The target is YosT, an SPbeta prophage-derived putative transcriptional regulator from Bacillus subtilis.

Target sequence: MKITIEELPELRIAYFRNVGEYGGKQNKELMESFKKWAQLNGVFHNSVILGIPQDDPSITPKEECRYDVGVVLNEDFNVLQPAQVGKLPGGKYAVFLLDHTKEAVSEFWGNIFSEIEKNSLTMRGEPIIERYTSQMIDNHLCEVLVPIQ

Starting nanobody, numbered sequentially along the chain: EVQLVESGGGLVQPGGSLTLSCAASGFTISAFSAAWYRQAPGKKRELVAGITTDGRTRYMDSVKGRFTISRDNAKNSVYLQMNSLRAEDTAVYYCATIIYGAFAGIEENVESKLWGQGTLVTVSS

In silico complex, binder last:
Amino acid sequence: MKITIEELPELRIAYFRNVGEYGGKQNKELMESFKKWAQLNGVFHNSVILGIPQDDPSITPKEECRYDVGVVLNEDFNVLQPAQVGKLPGGKYAVFLLDHTKEAVSEFWGNIFSEIEKNSLTMRGEPIIERYTSQMIDNHLCEVLVPIQ
Amino acid sequence: EVQLVESGGGLVQPGGSLTLSCAASGFTISAFSAAWYRQAPGKKRELVAGITTDGRTRYMDSVKGRFTISRDNAKNSVYLQMNSLRAEDTAVYYCATIIYGAFAGIEENVESKLWGQGTLVTVSS
């Protein structure tokens, strides 16, 4: 897979949270609800949307895992309920561009251990993040951001 | 080819000890969270102990104080020290490494686990 390296600043985000087992319909419903909220609040256009699994399942029970869907805020912005304000830590990321399909995502997860080793990457102990722009959504694309040292 | 290979299982009497080893090849195990799972006959696989890349650990309640997960990055390996073994600890023990992420828009699996083939532990007099 082709990898791009990005250095991101610390980002301020407005987000919704689900607590429970990652994946499944609850996370899809969370994303749909978040997009509606972002549209109504004028923060969807030209936005960067992030999917963030906050908890490591190897040490967090699956029913306690927190999944956040958020939008990057570019300026001081009054965030209206029910959205909360949080931060994405700055740092270096390996960025993978994928088709936003079950097949491409399955292939990514099947190959990720090898891709990390092949490219001599060292992960930070932080979540792997899903990223979308409005242009990527229109083209059925997504990015996966792997936090690296 | 990436793989995990468990070893160290066997037959042991109640109250005994075993050390399970999990050796990674084809990748650097320290780049990922790791865990031990077990599966007794007729039961689902359950998390026994986990360790993050920065060394945080978690244990299932029934093994706390008896089992210790650790890693040796120089040997590219993860271990499970099992002490004070009981008959209920009888199971096939699996090592796994874990990457987790989210693809909420397509309801796909949000984690990838690489599994070993397992090592049998039998606790019996």

All structures and binding changes here are computed predictions, not measurements.

Tyr100Trp, in the binder's CDR3, leaves predicted binding about the same. Tryptophan keeps the tyrosine's contacts with target Pro53, Asp55, Asp56 and Pro57, reaches Tyr22, Glu126 and Pro127, and hydrogen-bonds to the target backbone. The extra contacts bring no clear benefit, so the starting design remains the baseline.

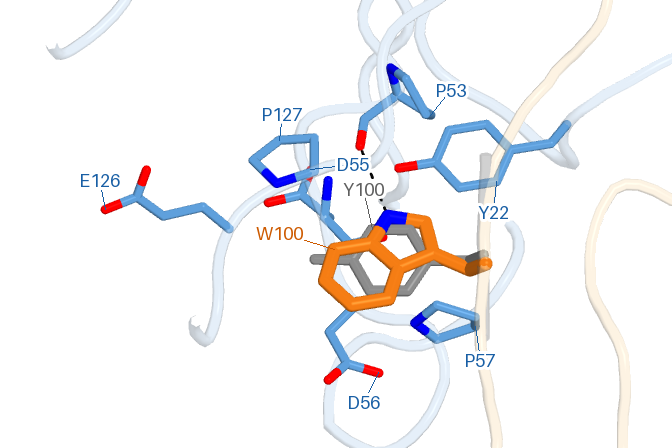
Tyr100Trp, with the old side chain gray, the new one orange, and target residues including Pro53, Asp55 and Pro57 blue. The close-ups each come from a single predicted structure, whose polar contacts are dashed; the text counts only contacts that most of the models share.

Val110Tyr, also in CDR3, makes predicted binding stronger. Valine touches target Tyr22, whereas tyrosine lies against Val105, Ser106 and Trp109 on a target helix, and binder Asn109 takes over the Tyr22 contact. The broad ring probably covers this largely nonpolar surface well. This mutant becomes the baseline.

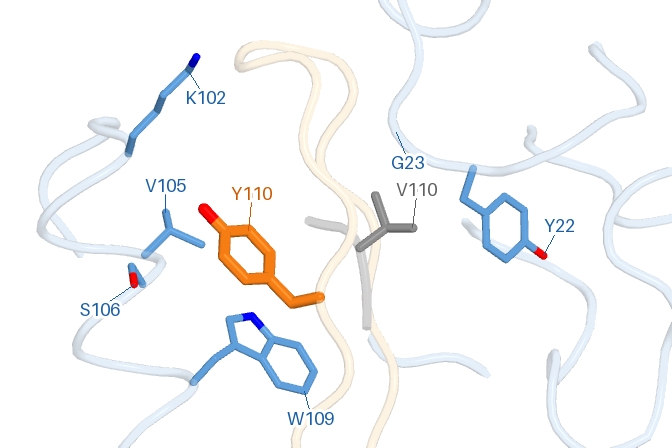
Val110Tyr with target Tyr22, Val105, Ser106 and Trp109.

Ile99Val with Phe103Met gives a better predicted binder, and both CDR3 substitutions are kept. The smaller Val99 loses target Met123 but retains Trp109, Ile112 and Phe113. Met103 trades target Trp109 for Cys142 while keeping Val105, Glu130 and Val144. A flexible chain may fit against these strands better than a ring, though either substitution could be responsible.

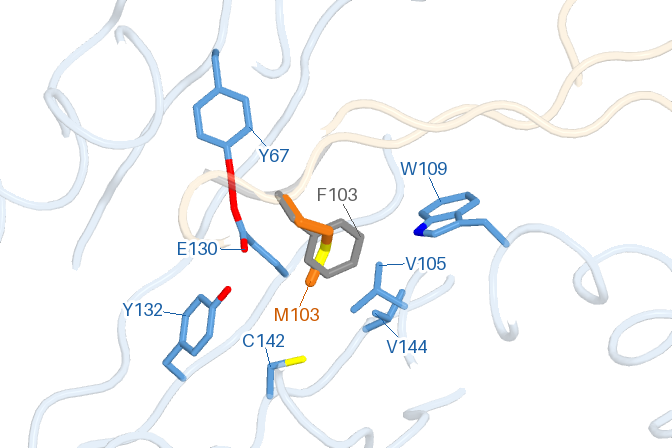
Phe103Met with target Val105, Trp109, Glu130, Cys142 and Val144.

With Tyr100Val, Glu107Leu and Leu114Tyr, predicted binding is far weaker, and the baseline stands. The mutant cannot be placed reliably on the target, so its contacts are unknown. It gives up the ring beside target Pro53 and Pro57, the charge paired with Lys28 and the leucine against Phe113, any of which might matter.

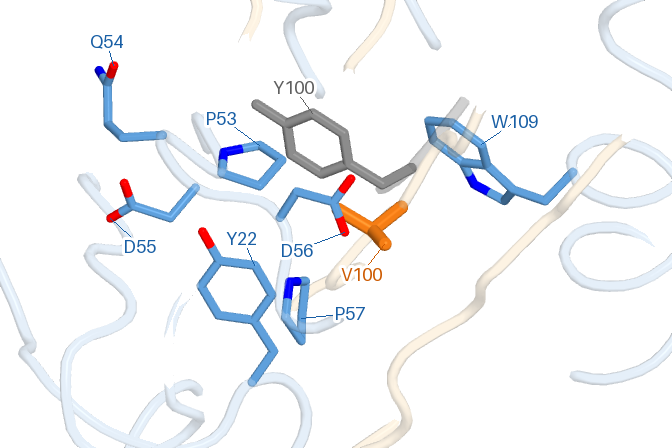
Tyr100Val with target Pro53, Asp55, Asp56 and Pro57.

Ala31Gly, Thr52Ser and Tyr110Val together probably weaken predicted binding and are not kept. In CDR1, Gly31 only grazes target Met123 and Arg124, while Ser52 in CDR2 preserves the contact with Ile59. Val110 leaves the target helix for Tyr22, reversing an earlier gain, which is the likeliest cause.

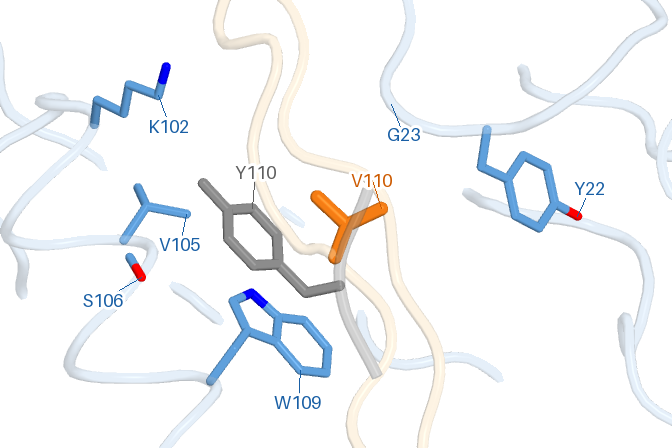
Tyr110Val with target Tyr22, Val105, Ser106 and Trp109.

Gly101Phe yields a far poorer predicted binder, so glycine stays. Glycine scarcely meets target Pro53 and Trp109, whereas phenylalanine presses against Trp109, Ile128, Ile129, Glu130 and Val144. Meanwhile, binder Tyr100 loses its packing and hydrogen bond with target Pro53, suggesting that the added bulk displaces this part of CDR3.

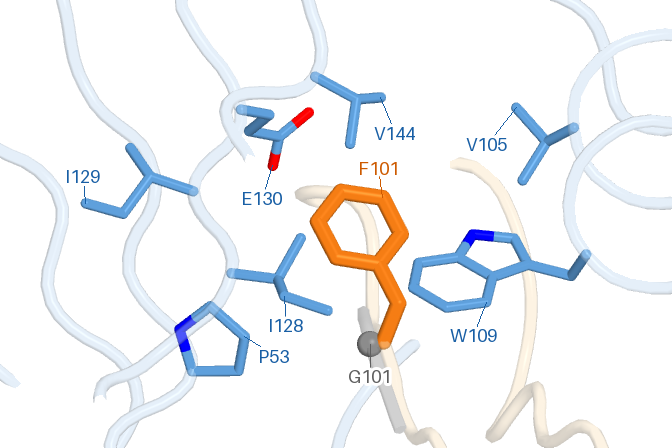
Gly101Phe with target Pro53, Trp109, Ile128 and Glu130.

Combining Tyr100Trp, Ala102Leu and Tyr110Phe weakens predicted binding, and none is retained. Trp100 and Phe110 meet the same target residues as the tyrosines, and Leu102 adds target Asn27 to Tyr22, Pro53 and Tyr67. Crowding at position 102 or the missing hydroxyl at 110 could contribute, but the contacts do not settle it.

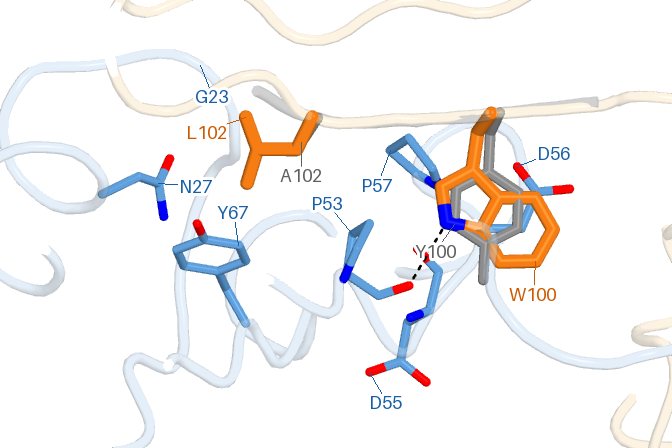
Tyr100Trp and Ala102Leu with target Asn27, Pro53, Asp55 and Tyr67.

The mutant carrying Phe32Leu, Tyr100Trp and Met103Phe is a poorer predicted binder and is set aside. Leu32 in CDR1 keeps target Met123 but loses Phe113 and Ile116, and Phe103 exchanges target Cys142 for Trp109. Since Tyr100Trp alone is neutral in the starting design, the other two substitutions are the likelier causes.

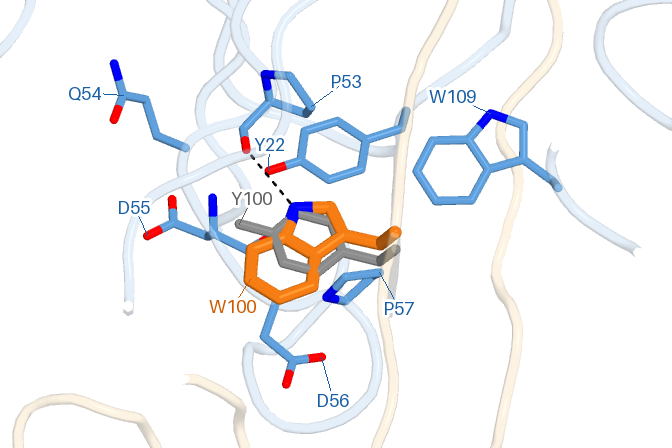
Tyr100Trp with target Pro53, Asp55, Asp56 and Pro57.

Val99Glu, Gly101Ile and Ala104Glu make predicted binding far weaker, leaving the baseline unchanged. No dependable structure of the complex emerges. In the baseline, Val99 faces target Trp109, Ile112 and Phe113, and Ala104 bonds through its backbone to target Glu130. The glutamates may therefore bury one charge and put another beside an acid, while Ile101 again adds bulk in place of glycine.

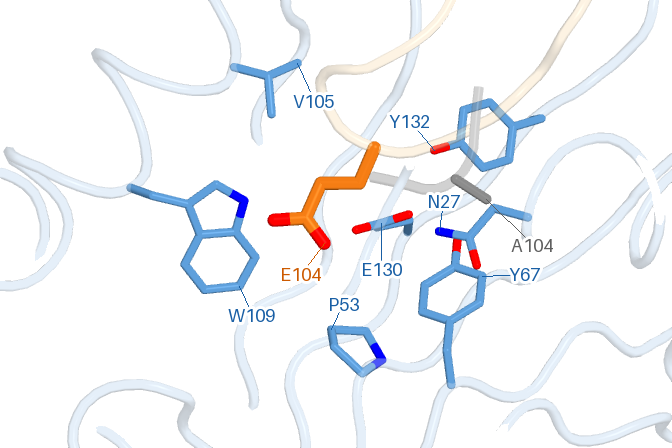
Ala104Glu with target Asn27, Tyr67, Glu130 and Tyr132.

For Thr53Tyr, Ala102Asn and Glu107Trp, predicted binding is much weaker, and all three are dropped. Tyr53 keeps the threonine's contacts with target Gly125. Asn102 gains hydrogen bonds to target Gly23, Asn27 and Tyr67 but loses Pro53, and Trp107 forfeits the salt bridge to target Lys28. The new bonds may not repay the cost of burying a polar group and breaking a charge pair.

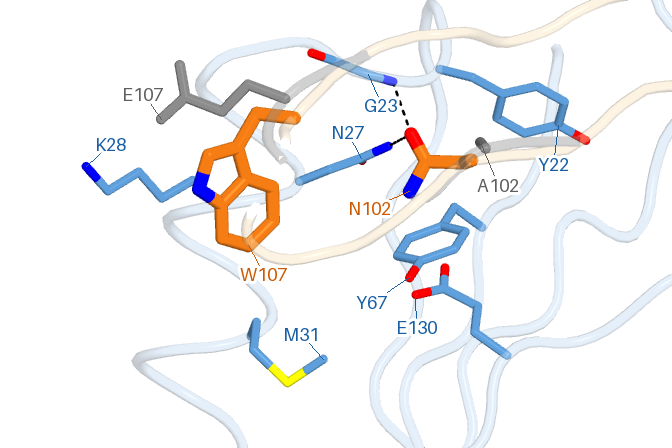
Ala102Asn and Glu107Trp with target Gly23, Asn27, Lys28 and Tyr67.

Ala104Tyr with Glu108Tyr makes little difference to predicted binding, so the baseline holds. Tyr104 keeps the backbone bond to target Glu130 and adds hydrogen bonds to Glu32, His100 and Tyr132. Tyr108 abandons the salt bridge with target Lys102 for Tyr22, Gly23, Asn27 and Tyr67. Gains and losses may cancel.

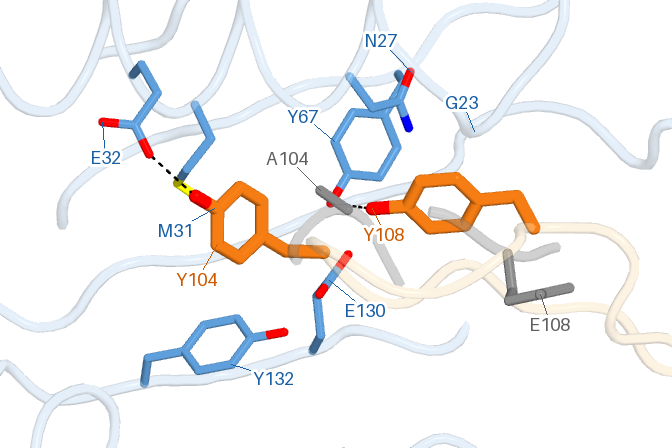
Ala104Tyr and Glu108Tyr with target Asn27, Glu32, Tyr67 and Tyr132.

After Ala31Thr, Ile98Ser and Lys113Phe, predicted binding is essentially unchanged, and none is adopted. Thr31 hydrogen-bonds to target Gly125, Ser98 to target Asp56 and Ser58, and the new phenylalanine touches Ser58. Binder Thr53 and Ser33 lose their own bonds to Gly125 and Asp56, so these target residues seem merely to change partners.

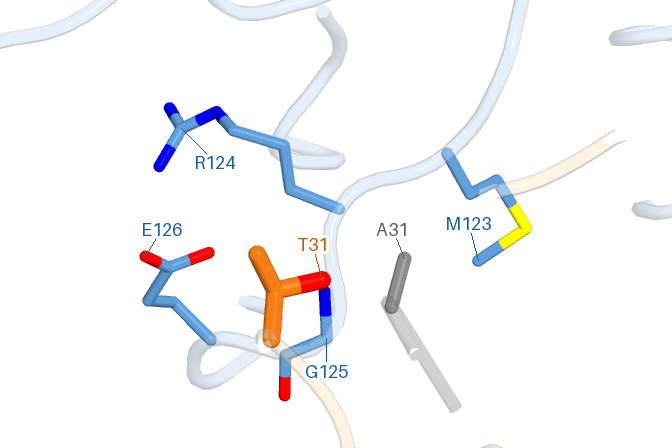
Ala31Thr with target Met123, Arg124, Gly125 and Glu126.

Gly50Leu, Arg58Tyr and Tyr100Asn produce a much poorer predicted binder, which is discarded. In CDR2, Leu50 hardly reaches the target, and Tyr58 rests on target Ile59 as arginine does. Asn100 hydrogen-bonds to target Asp56 and Ser58 but loses Pro53 and Asp55. This proline-bearing stretch probably prefers an aromatic face.

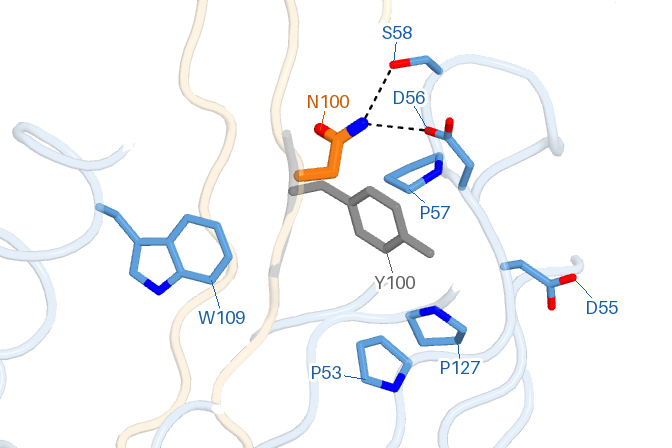
Tyr100Asn with target Pro53, Asp56, Pro57 and Ser58.

When Tyr100Asn comes with Gly105Gln and Glu107Met, predicted binding is weaker, and the baseline is retained. Gln105 gains contacts with target Met31, His100 and Tyr132. However, Asn100 again loses target Pro53, and Met107 cannot form the salt bridge to target Lys28. These losses plausibly outweigh the additions.

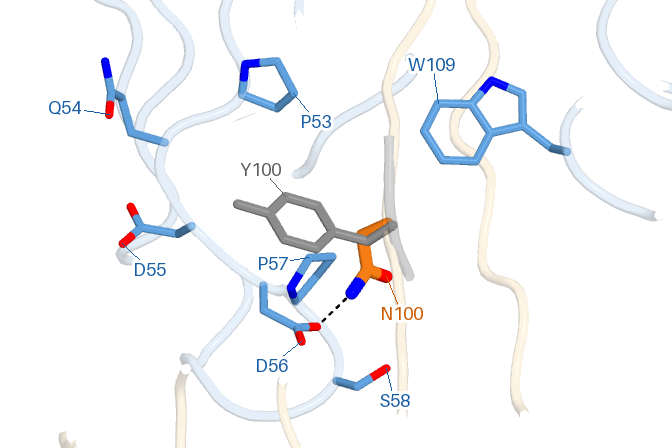
Tyr100Asn with target Pro53, Gln54, Asp55, Asp56 and Pro57.

Ala31Gly, Asp54Arg and Gly105Glu strengthen predicted binding, giving a new baseline. Gly31 and Arg54 only brush the target. Glu105, replacing a glycine that makes little contact, lies against target Met31 and His100 and forms a salt bridge with Lys35. That charge pair is a likely contributor, although it is not tested alone.

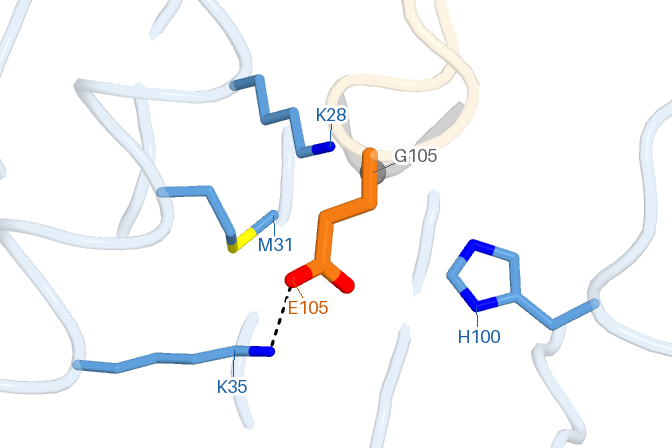
Gly105Glu with target Lys28, Met31, Lys35 and His100.

Ile106Leu, Asn109Val and Ser112Ile give a slightly better predicted binder and are carried forward. Leu106 adds target Val105 to His100, Thr101 and Lys102. Val109 touches target Tyr22 and Gly23, and binder Ile112 meets the target's Trp109, Ile112 and Phe113. Positions 109 and 112 each surrender a hydrogen bond to the target backbone for more nonpolar contact, which may explain why the gain is small.

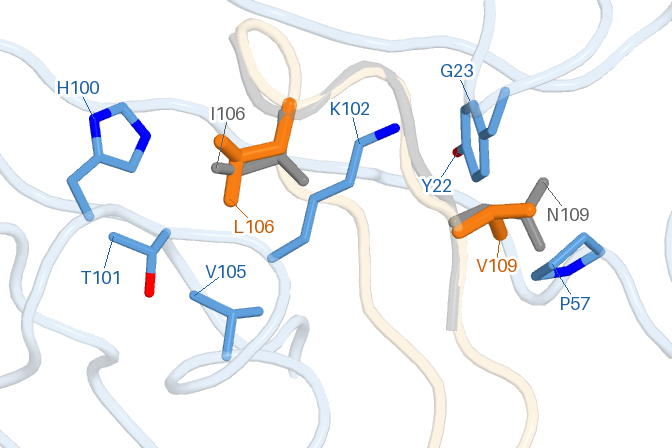
Ile106Leu and Asn109Val with target Tyr22, Gly23, His100 and Val105.

This last mutant is the best design overall, with far stronger predicted binding than the start: EVQLVESGGGLVQPGGSLTLSCAASGFTISGFSAAWYRQAPGKKRELVAGITTRGRTRYMDSVKGRFTISRDNAKNSVYLQMNSLRAEDTAVYYCATIVYGAMAELEEVYEIKLWGQGTLVTVSS

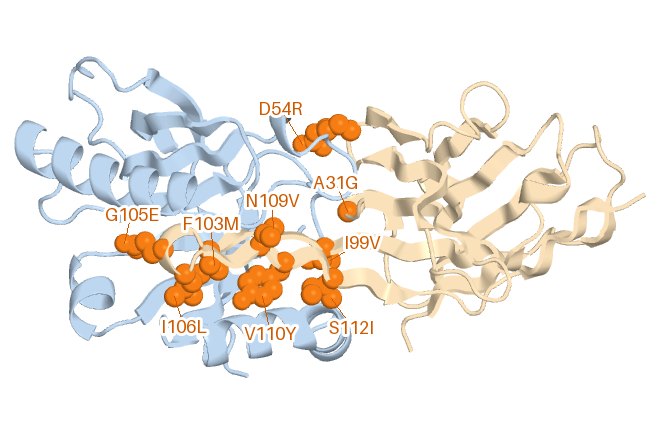
The final complex, with the target pale blue, the binder pale orange and side chains that differ from the start as orange spheres.

Against YosT, the predictions favor an interface carried by CDR3, supported by binder Phe32 on target Phe113, Ile116 and Met123. Nonpolar side chains at binder positions 99 and 112 cover target Trp109, Ile112 and Phe113, while binder Met103 and Leu106 meet target Val105. Tyrosine at 110, along the same helix, is the one gain traced to a single substitution. Position 100 suits an aromatic ring, tyrosine or tryptophan, against target Pro53 and Pro57. Glutamates at 105, 107 and 108 pair with target Lys35, Lys28 and Lys102, though tyrosines at 104 and 108 together are tolerated.

The predictions disfavor bulk at binder position 101. On the less direct evidence of combined substitutions, they also argue against enlarging Ala102, removing the ring at 32 or 100, neutralizing Glu107, and placing acids at 99 and 104.